# Mutating a nanobody against a peptidase propeptide and YPEB domain-containing protein

The target is a peptidase propeptide and YPEB domain-containing protein from Gammaproteobacteria, possibly a single domain of it.

Target sequence: MIRKALTIFTLLFLFQAPNALAHGGGHGPIDEGQARALAADVTHQFADSDPGLGFGTLAASWKEIDPEAVKMHVKGAGYYIVSLENKTEGKTLYILMSATGSVFDANFTGEFPKVK

Starting nanobody: QVQLQESGGGLVQAGGSLTLSCAVSGLTGIPDAEGWFRQAPGKEREFVAAIALFIDKTYYTDSVKGRFTISRDNAKNTVFLQMNSLKPEDTAVYYCAAALKVQVWEISRPSKYDYWGQGTQVTVSS

This is the structural model for those sequences.
Amino acid sequence: MIRKALTIFTLLFLFQAPNALAHGGGHGPIDEGQARALAADVTHQFADSDPGLGFGTLAASWKEIDPEAVKMHVKGAGYYIVSLENKTEGKTLYILMSATGSVFDANFTGEFPKVK
Amino acid sequence: QVQLQESGGGLVQAGGSLTLSCAVSGLTGIPDAEGWFRQAPGKEREFVAAIALFIDKTYYTDSVKGRFTISRDNAKNTVFLQMNSLKPEDTAVYYCAAALKVQVWEISRPSKYDYWGQGTQVTVSS
């Protein structure tokens, strides 16, 4: 499919199909698919630099999480907790975000005392 | 119209205490964060403290940990900064600010805050 012009157009079209969804929260709520996508993207970023959340920079294996291992752990009132299982590290990362796509915490226990 | 209005600044001796208040009005939703920044003469505006409203989690710059406490009265839409054990180096104009959207690793960055108060002077004499 990939003559330069056609490939670029086709790739851009596929890449752009969920542009509003990929931004995950301009100023409105995000759905569960967007929440999982955001969690995966944020986890990748945590493997590039320390987010200051108490666990340092994640190992590079966290950039290779199987999309099927990214699950909605909790859907609460105005928030999501998304889990990412890393079989290589034998750990699960839990990401707490607002329903509008702002990440506020992450840990390896899935327990966030200020929310249920 | 969104308005943030600080109060409670003043002159206090080293070792003393002061409570700043910030009344927040006109927001149509709950911002991700509300916080305090300060600016001393000849210096850049620096982060002091913030609260992530959704999860009620607080953040502090290292130089104020254990001395300053940020809190919020949700019924009054008012953010407080309790400042204890004040030092001359705490002398600054203190600004409250609100961020509509901010990721946790950016909560200390002034450029991520959308609304600002006019500031209140805190002067700590030695």
């Amino acid at each position: 499919m990939i003559r330069k012009a056609l490939t670029i157009f086709t790739l851009l079209f596929l890449f752009q199909a969920p542009n509003a969804l990929a931004h995950g929260g301009g100023h409105g709520p995000i759905d569960e698919g967007q929440a999982r996508a955001l969690a995966a993207d944020v986890t990748h970023q945590f493997a590039d630099s320390d987010p200051g959340l108490g666990f340092g920079t994640l190992a590079a294996s966290w950039k290779e999480i199987d999309p099927e291992a990214v699950k909605m752990h909790v859907k609460g009132a105005g928030y999501y907790i998304v889990s990412l299982e890393n079989k290589t590290e034998g750990k699960t990362l839990y990401i707490l975000m607002s329903a509008t796509g702002s990440v506020f915490d992450a840990n390896f226990t899935g327990e966030f005392p200020k929310v249920k | 119209q969104v308005q943030l209005q600080e109060s409670g600044g003043g002159l206090v001796q080293a070792g003393g205490s002061l409570t700043l208040s910030c009344a927040v009005s006109g927001l149509t939703g709950i911002p991700d964060a509300e916080g305090w920044f300060r600016q001393a003469p000849g210096k850049e505006r620096e982060f002091v403290a913030a609260i992530a409203l959704f999860i009620d989690k607080t953040y502090y710059t290292d130089s104020v940990k254990g001395r300053f406490t940020i809190s919020r009265d949700n019924a009054k839409n008012t953010v407080f900064l309790q400042m204890n054990s004040l030092k001359p180096e705490d002398t600054a104009v203190y600004y409250c600010a609100a961020a509509l959207k901010v990721q946790v690793w950016e909560i200390s960055r002034p450029s991520k805050y959308d609304y600002w108060g006019q500031g209140t002077q805190v002067t700590v004499s030695s």

The site combines strand residues (Tyr79, Leu96, Phe104), a helical patch (Val42, Gln45, Phe46) and several loops, including the stretch from Thr100 to Val103. At the start, the binder's CDR1 and CDR2 meet around target Phe104, while CDR3 runs along that stretch and reaches the helical patch.

Numbering is sequential along each chain and follows no antibody scheme. All structures and binding effects here are computed, and none has been measured. Each variant is built on, and compared with, the best design so far, called the working design.

## V102P

V102P is predicted to be unfavorable for binding. Val102 in CDR3 only grazes target Ser102 and Phe104, whereas proline rests against both and makes a backbone hydrogen bond to Ser102. But the binder shifts: although its Asp32 gains contacts, CDR2 loses packing with target Gly78 and Leu96, and the salt bridge from binder Lys57 to target Asp105 breaks. The rigid ring may improve the local fit at the neighboring loop's expense, and valine stays.

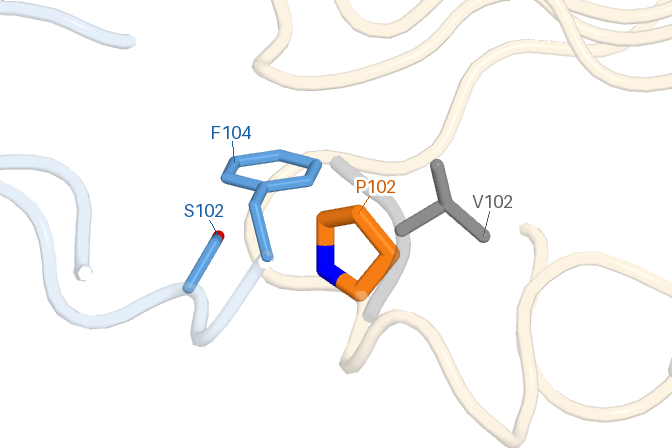
V102P beside target Ser102 and Phe104, with the old side chain gray, the new one orange and target residues blue. Here and below, any dashes link polar atoms that lie close in one sampled model; only those that persist from model to model count as bonds in the text.

## F54V

Taken on its own, F54V appears binding-neutral in the prediction. Phe54 in CDR2 lies against target Gly78 and Tyr79, and the smaller valine keeps only Gly78 as the pose adjusts. The ring seems to add little in this arrangement, but with nothing gained, the working design is unchanged.

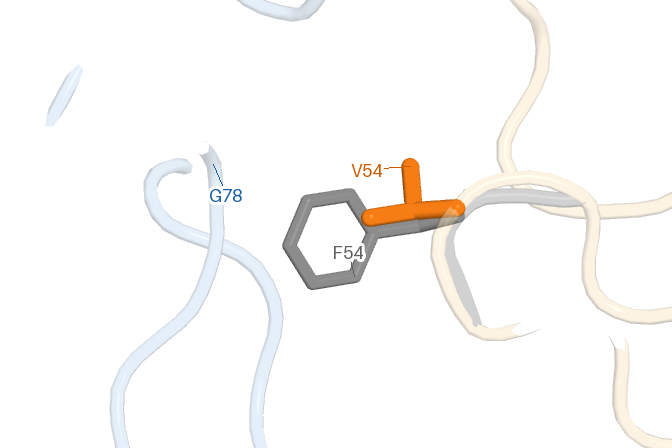
F54V near target Gly78, with the old binder superimposed on the new pose.

## D56R/W105L

D56R/W105L yields a binder expected to grip the target less firmly than the working design. In CDR2, Arg56 makes a backbone hydrogen bond to target Lys114, which aspartate only brushes. In CDR3, Trp105 covers target Val42, Phe46 and Val103, while leucine sits against Gln45, Phe46 and Pro51.

The binder moves, and its Gln103 loses its hydrogen bonds to the target backbone. Removing the broad indole is a plausible cause, though the mutations are not tested separately. Neither is kept.

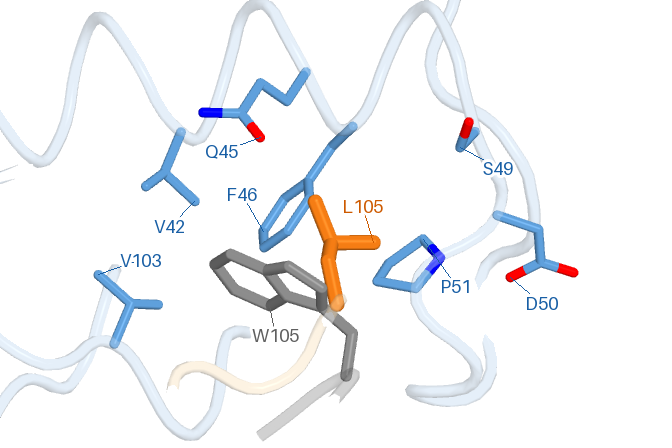
W105L among target residues including Val42, Gln45, Phe46, Pro51 and Val103.

## D32Y/V102H

D32Y/V102H is computed to be strongly unfavorable for binding and is dropped. Asp32 in CDR1 hydrogen-bonds to target Ser102 and leans on Phe104, the same residues that binder Val102 skims. Two larger rings might crowd this spot, but the variant cannot be placed reliably, so its contacts are unknown.

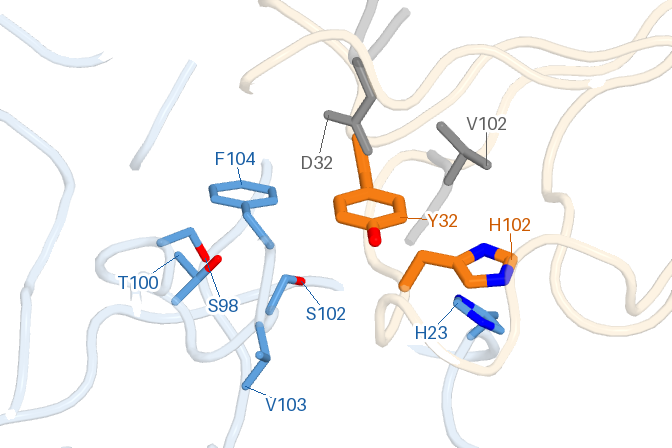
D32Y/V102H with target His23, Ser98, Thr100, Ser102, Val103 and Phe104.

## K101E

By itself, K101E appears to favor binding in the model. Lys101 in CDR3 hydrogen-bonds to the backbone of target Thr100; glutamate instead lies against target His27 and hydrogen-bonds to it. A carboxylate is a good partner for histidine, which may outweigh the packing that binder Ala52, Phe54 and Ile55 lose with target Phe104, Gly78 and Leu96, respectively. This becomes the working design.

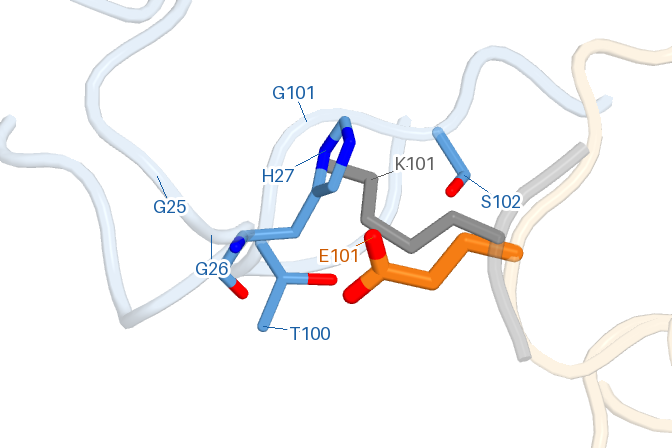
K101E with target Gly25 to His27 and Thr100 to Ser102.

## F54V on the K101E background

F54V now gives a binder predicted to hold the target less firmly. In the new working design, Phe54 touches target Tyr79, Phe104 and Val115, whereas valine hardly reaches Gly78 and Ser98. Other CDR2 contacts return, but binder Asp56 loses a backbone hydrogen bond to target Lys114. The earlier neutral mutation probably carries a cost here because the ring has a fuller hydrophobic seat to give up. Phe54 is retained.

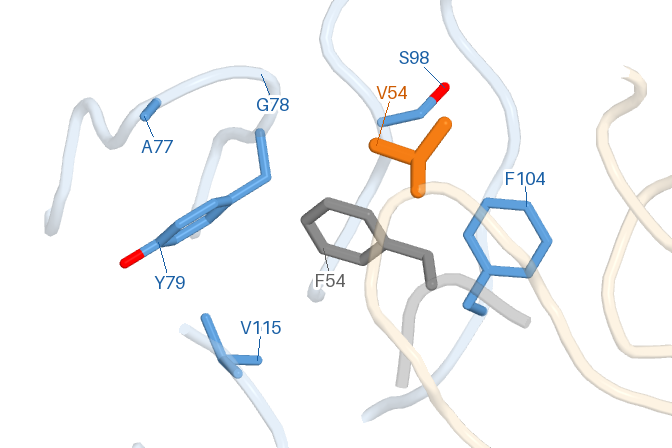
F54V with target residues including Gly78, Tyr79, Ser98, Phe104 and Val115.

## F54D/Q103E

F54D/Q103E is predicted to be very unfavorable for binding. It puts one carboxylate where binder Phe54 meets a hydrophobic patch, and another where binder Gln103 hydrogen-bonds to the backbone of target Gly101 and Val103. Burying charge is costly, and glutamate lacks glutamine's side-chain donor. Either could matter, but there is no dependable pose to inspect, and both are discarded.

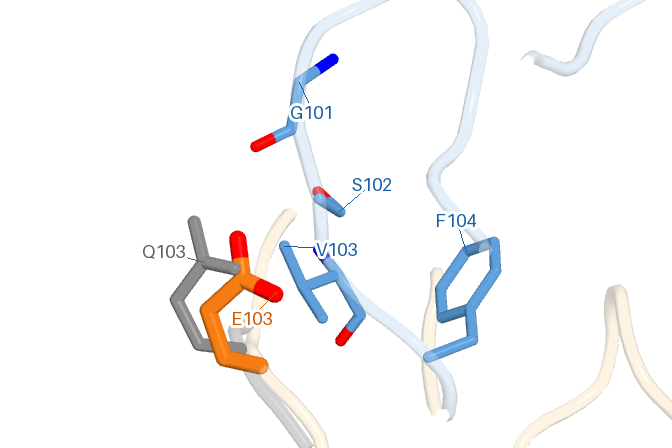
Q103E near target Gly101 to Phe104, with the variant superimposed on the earlier design's pose.

## V104M

Taken alone, V104M appears to disfavor binding strongly in the calculation. Like valine, methionine at this CDR3 position contacts target Leu53, Val103 and Phe104 and pairs backbone to backbone with Val103. The pose shifts, binder Trp105 leaves target Pro51, and binder Asp56 gains a salt bridge to target Lys114. These changes do not explain so large a loss. Perhaps the compact, β-branched valine better supports the backbone pairing, and it stays.

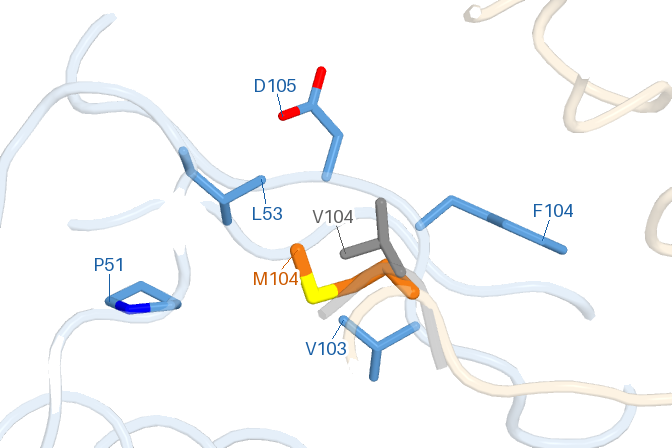
V104M among target Pro51, Leu53, Val103, Phe104 and Asp105.

## D56G/V102H

D56G/V102H yields a binder whose modelled grip is weaker than the working design's. His102 settles against target Phe104, which valine only skims, and binder Glu101 gains a hydrogen bond to the backbone of target His27. Gly56, however, loses the backbone hydrogen bond to target Lys114. Glycine may loosen CDR2, or histidine may fit poorly despite its contact. Neither is carried forward.

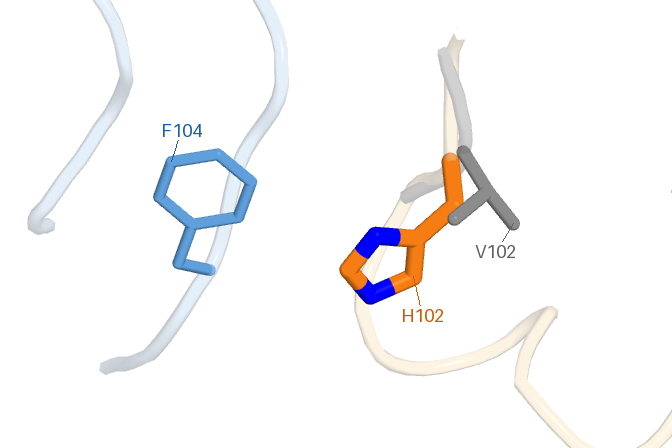
V102H beside target Phe104.

## P110L

P110L is predicted to be neutral for binding. Neither proline nor leucine at this CDR3 position makes lasting contact with the target, which probably explains the indifference. The working design keeps proline.

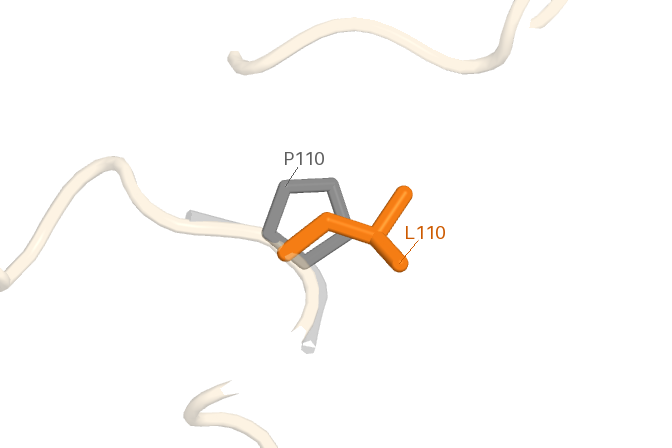
P110L, with the old binder superimposed on the new pose and no target residue near enough to draw.

## Q103N/R109L

Taken together, Q103N/R109L appears to favor binding in the prediction. In CDR3, the shorter Asn103 keeps the hydrogen bond to the backbone of target Val103 but gives up glutamine's contacts with Gly101 and Ser102. Binder position 109 has no persistent target contact before or after.

The pose shifts, costing binder Asp56 its bond to target Lys114 and binder Val104 its packing with target Val103. The contacts do not account for the gain, and neither mutation can be credited alone. Both enter the working design.

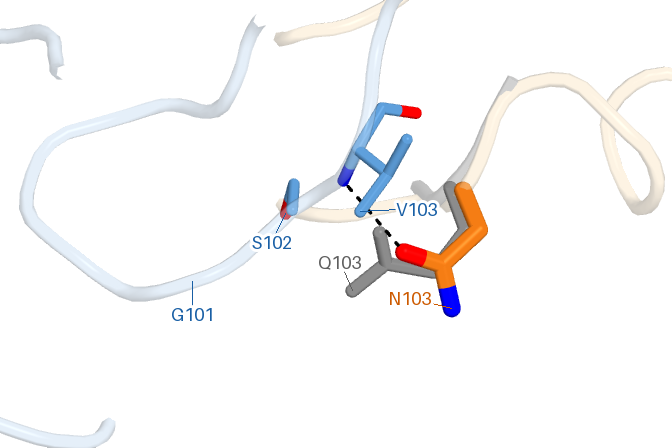
Q103N alongside target Gly101, Ser102 and Val103.

## N103S/W105D

N103S/W105D gives a binder expected to grip far less firmly, and it is set aside. Trp105 spans target Val42, Phe46, Pro51 and Val103, a nonpolar surface ill suited to a small, charged aspartate. Serine may also be too short to replace asparagine's bond to the target backbone. Both explanations are inferences, since the variant has no trustworthy pose.

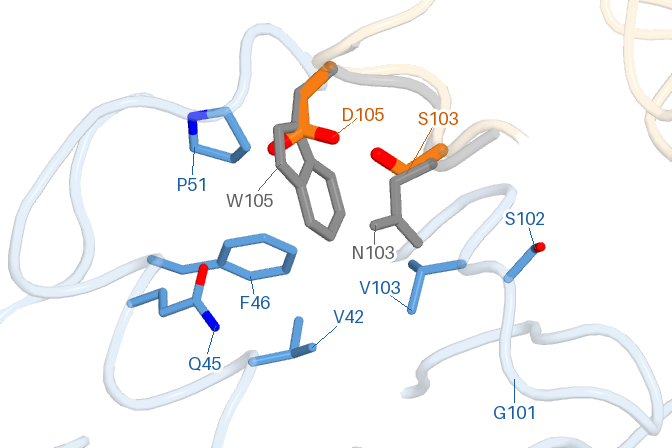
N103S/W105D superimposed on the earlier design's pose, with target residues including Val42, Phe46, Pro51 and Val103.

## D32W

D32W is computed to be strongly unfavorable for binding. Tryptophan keeps contact with target Phe104 and adds Ser98, but loses aspartate's hydrogen bond to Ser102. The binder repositions, taking its Phe54 off target Tyr79, and new polar contacts from binder Lys57 and Glu101 do not compensate. This suggests that position 32 suits a small polar group, consistent with D32Y/V102H. Asp32 remains.

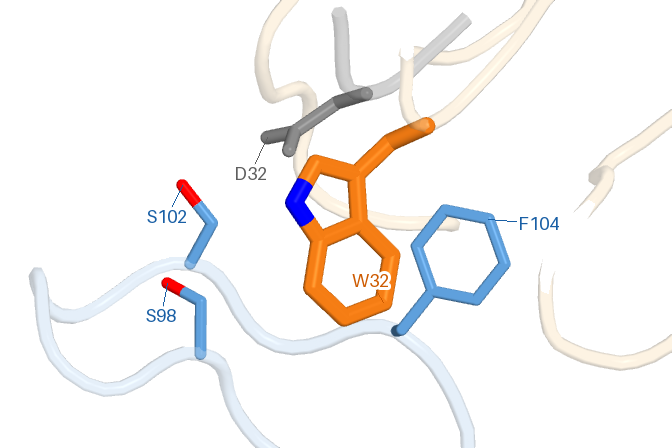
D32W beside target Ser98, Ser102 and Phe104.

## F54E

On its own, F54E appears to disfavor binding in the model. Phe54 here rests on target Tyr79 and Phe104, while glutamate only brushes Ser98 and Thr100. The shifted pose restores some packing by binder Ala52, Ile55 and Val104, apparently too little to replace the aromatic contacts. The mutation is not kept.

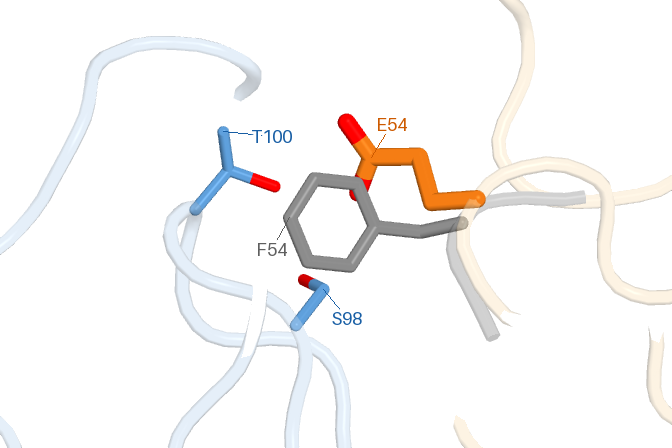
F54E near target Ser98 and Thr100, with the old binder superimposed on the new pose.

## A52L

A52L yields a binder predicted to grip the target more firmly than the working design. Ala52 in CDR2 has no stable target contact in this background, whereas leucine reaches target Phe104. The longer hydrophobic side chain probably fills space beside the ring without displacing its neighbors. It is carried forward.

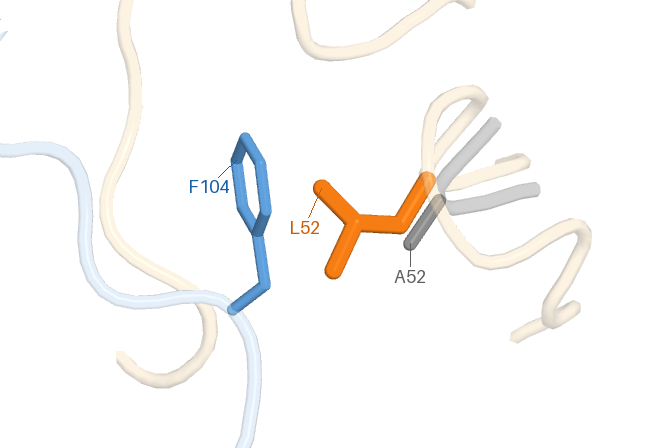
A52L beside target Phe104.

## The final design: A52L/K101E/Q103N/R109L

The best design carries A52L/K101E/Q103N/R109L. It is predicted to bind far better than the starting nanobody, with a confidently modelled interface.

Final sequence: QVQLQESGGGLVQAGGSLTLSCAVSGLTGIPDAEGWFRQAPGKEREFVAAILLFIDKTYYTDSVKGRFTISRDNAKNTVFLQMNSLKPEDTAVYYCAAALEVNVWEISLPSKYDYWGQGTQVTVSS

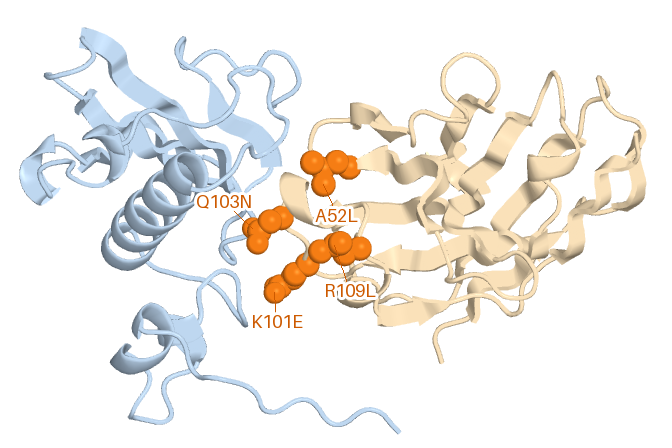
The final complex, with the target pale blue, the binder pale orange and side chains that differ from the start as orange spheres.

## What this target wants from a binder

The predictions favor hydrophobic cover around target Phe104, supplied by binder Leu52, Phe54, Ile55 and Val104. An aromatic ring at position 54 also reaches target Tyr79 and Val115. Binder Trp105 spreads over target Val42, Phe46 and Val103, and a broad nonpolar side chain seems suitable there, although it is only ever replaced alongside another mutation.

The favored polar contacts follow the target's loop. Binder Asp32 hydrogen-bonds to target Ser102, while binder Asn103 and the backbone of binder Val104 engage the backbone of target Val103. Glutamate is preferred to lysine at binder position 101, though its target partner varies, from His27 initially to Thr100 in the final design.

The predictions argue against bulky aromatics at binder position 32, acidic residues at 54, proline at 102 and methionine at 104, and against shrinking Phe54 once its ring is well seated. They also caution against judging a mutation by its new contacts alone, since a local gain can come with a shift that undoes contacts in another loop.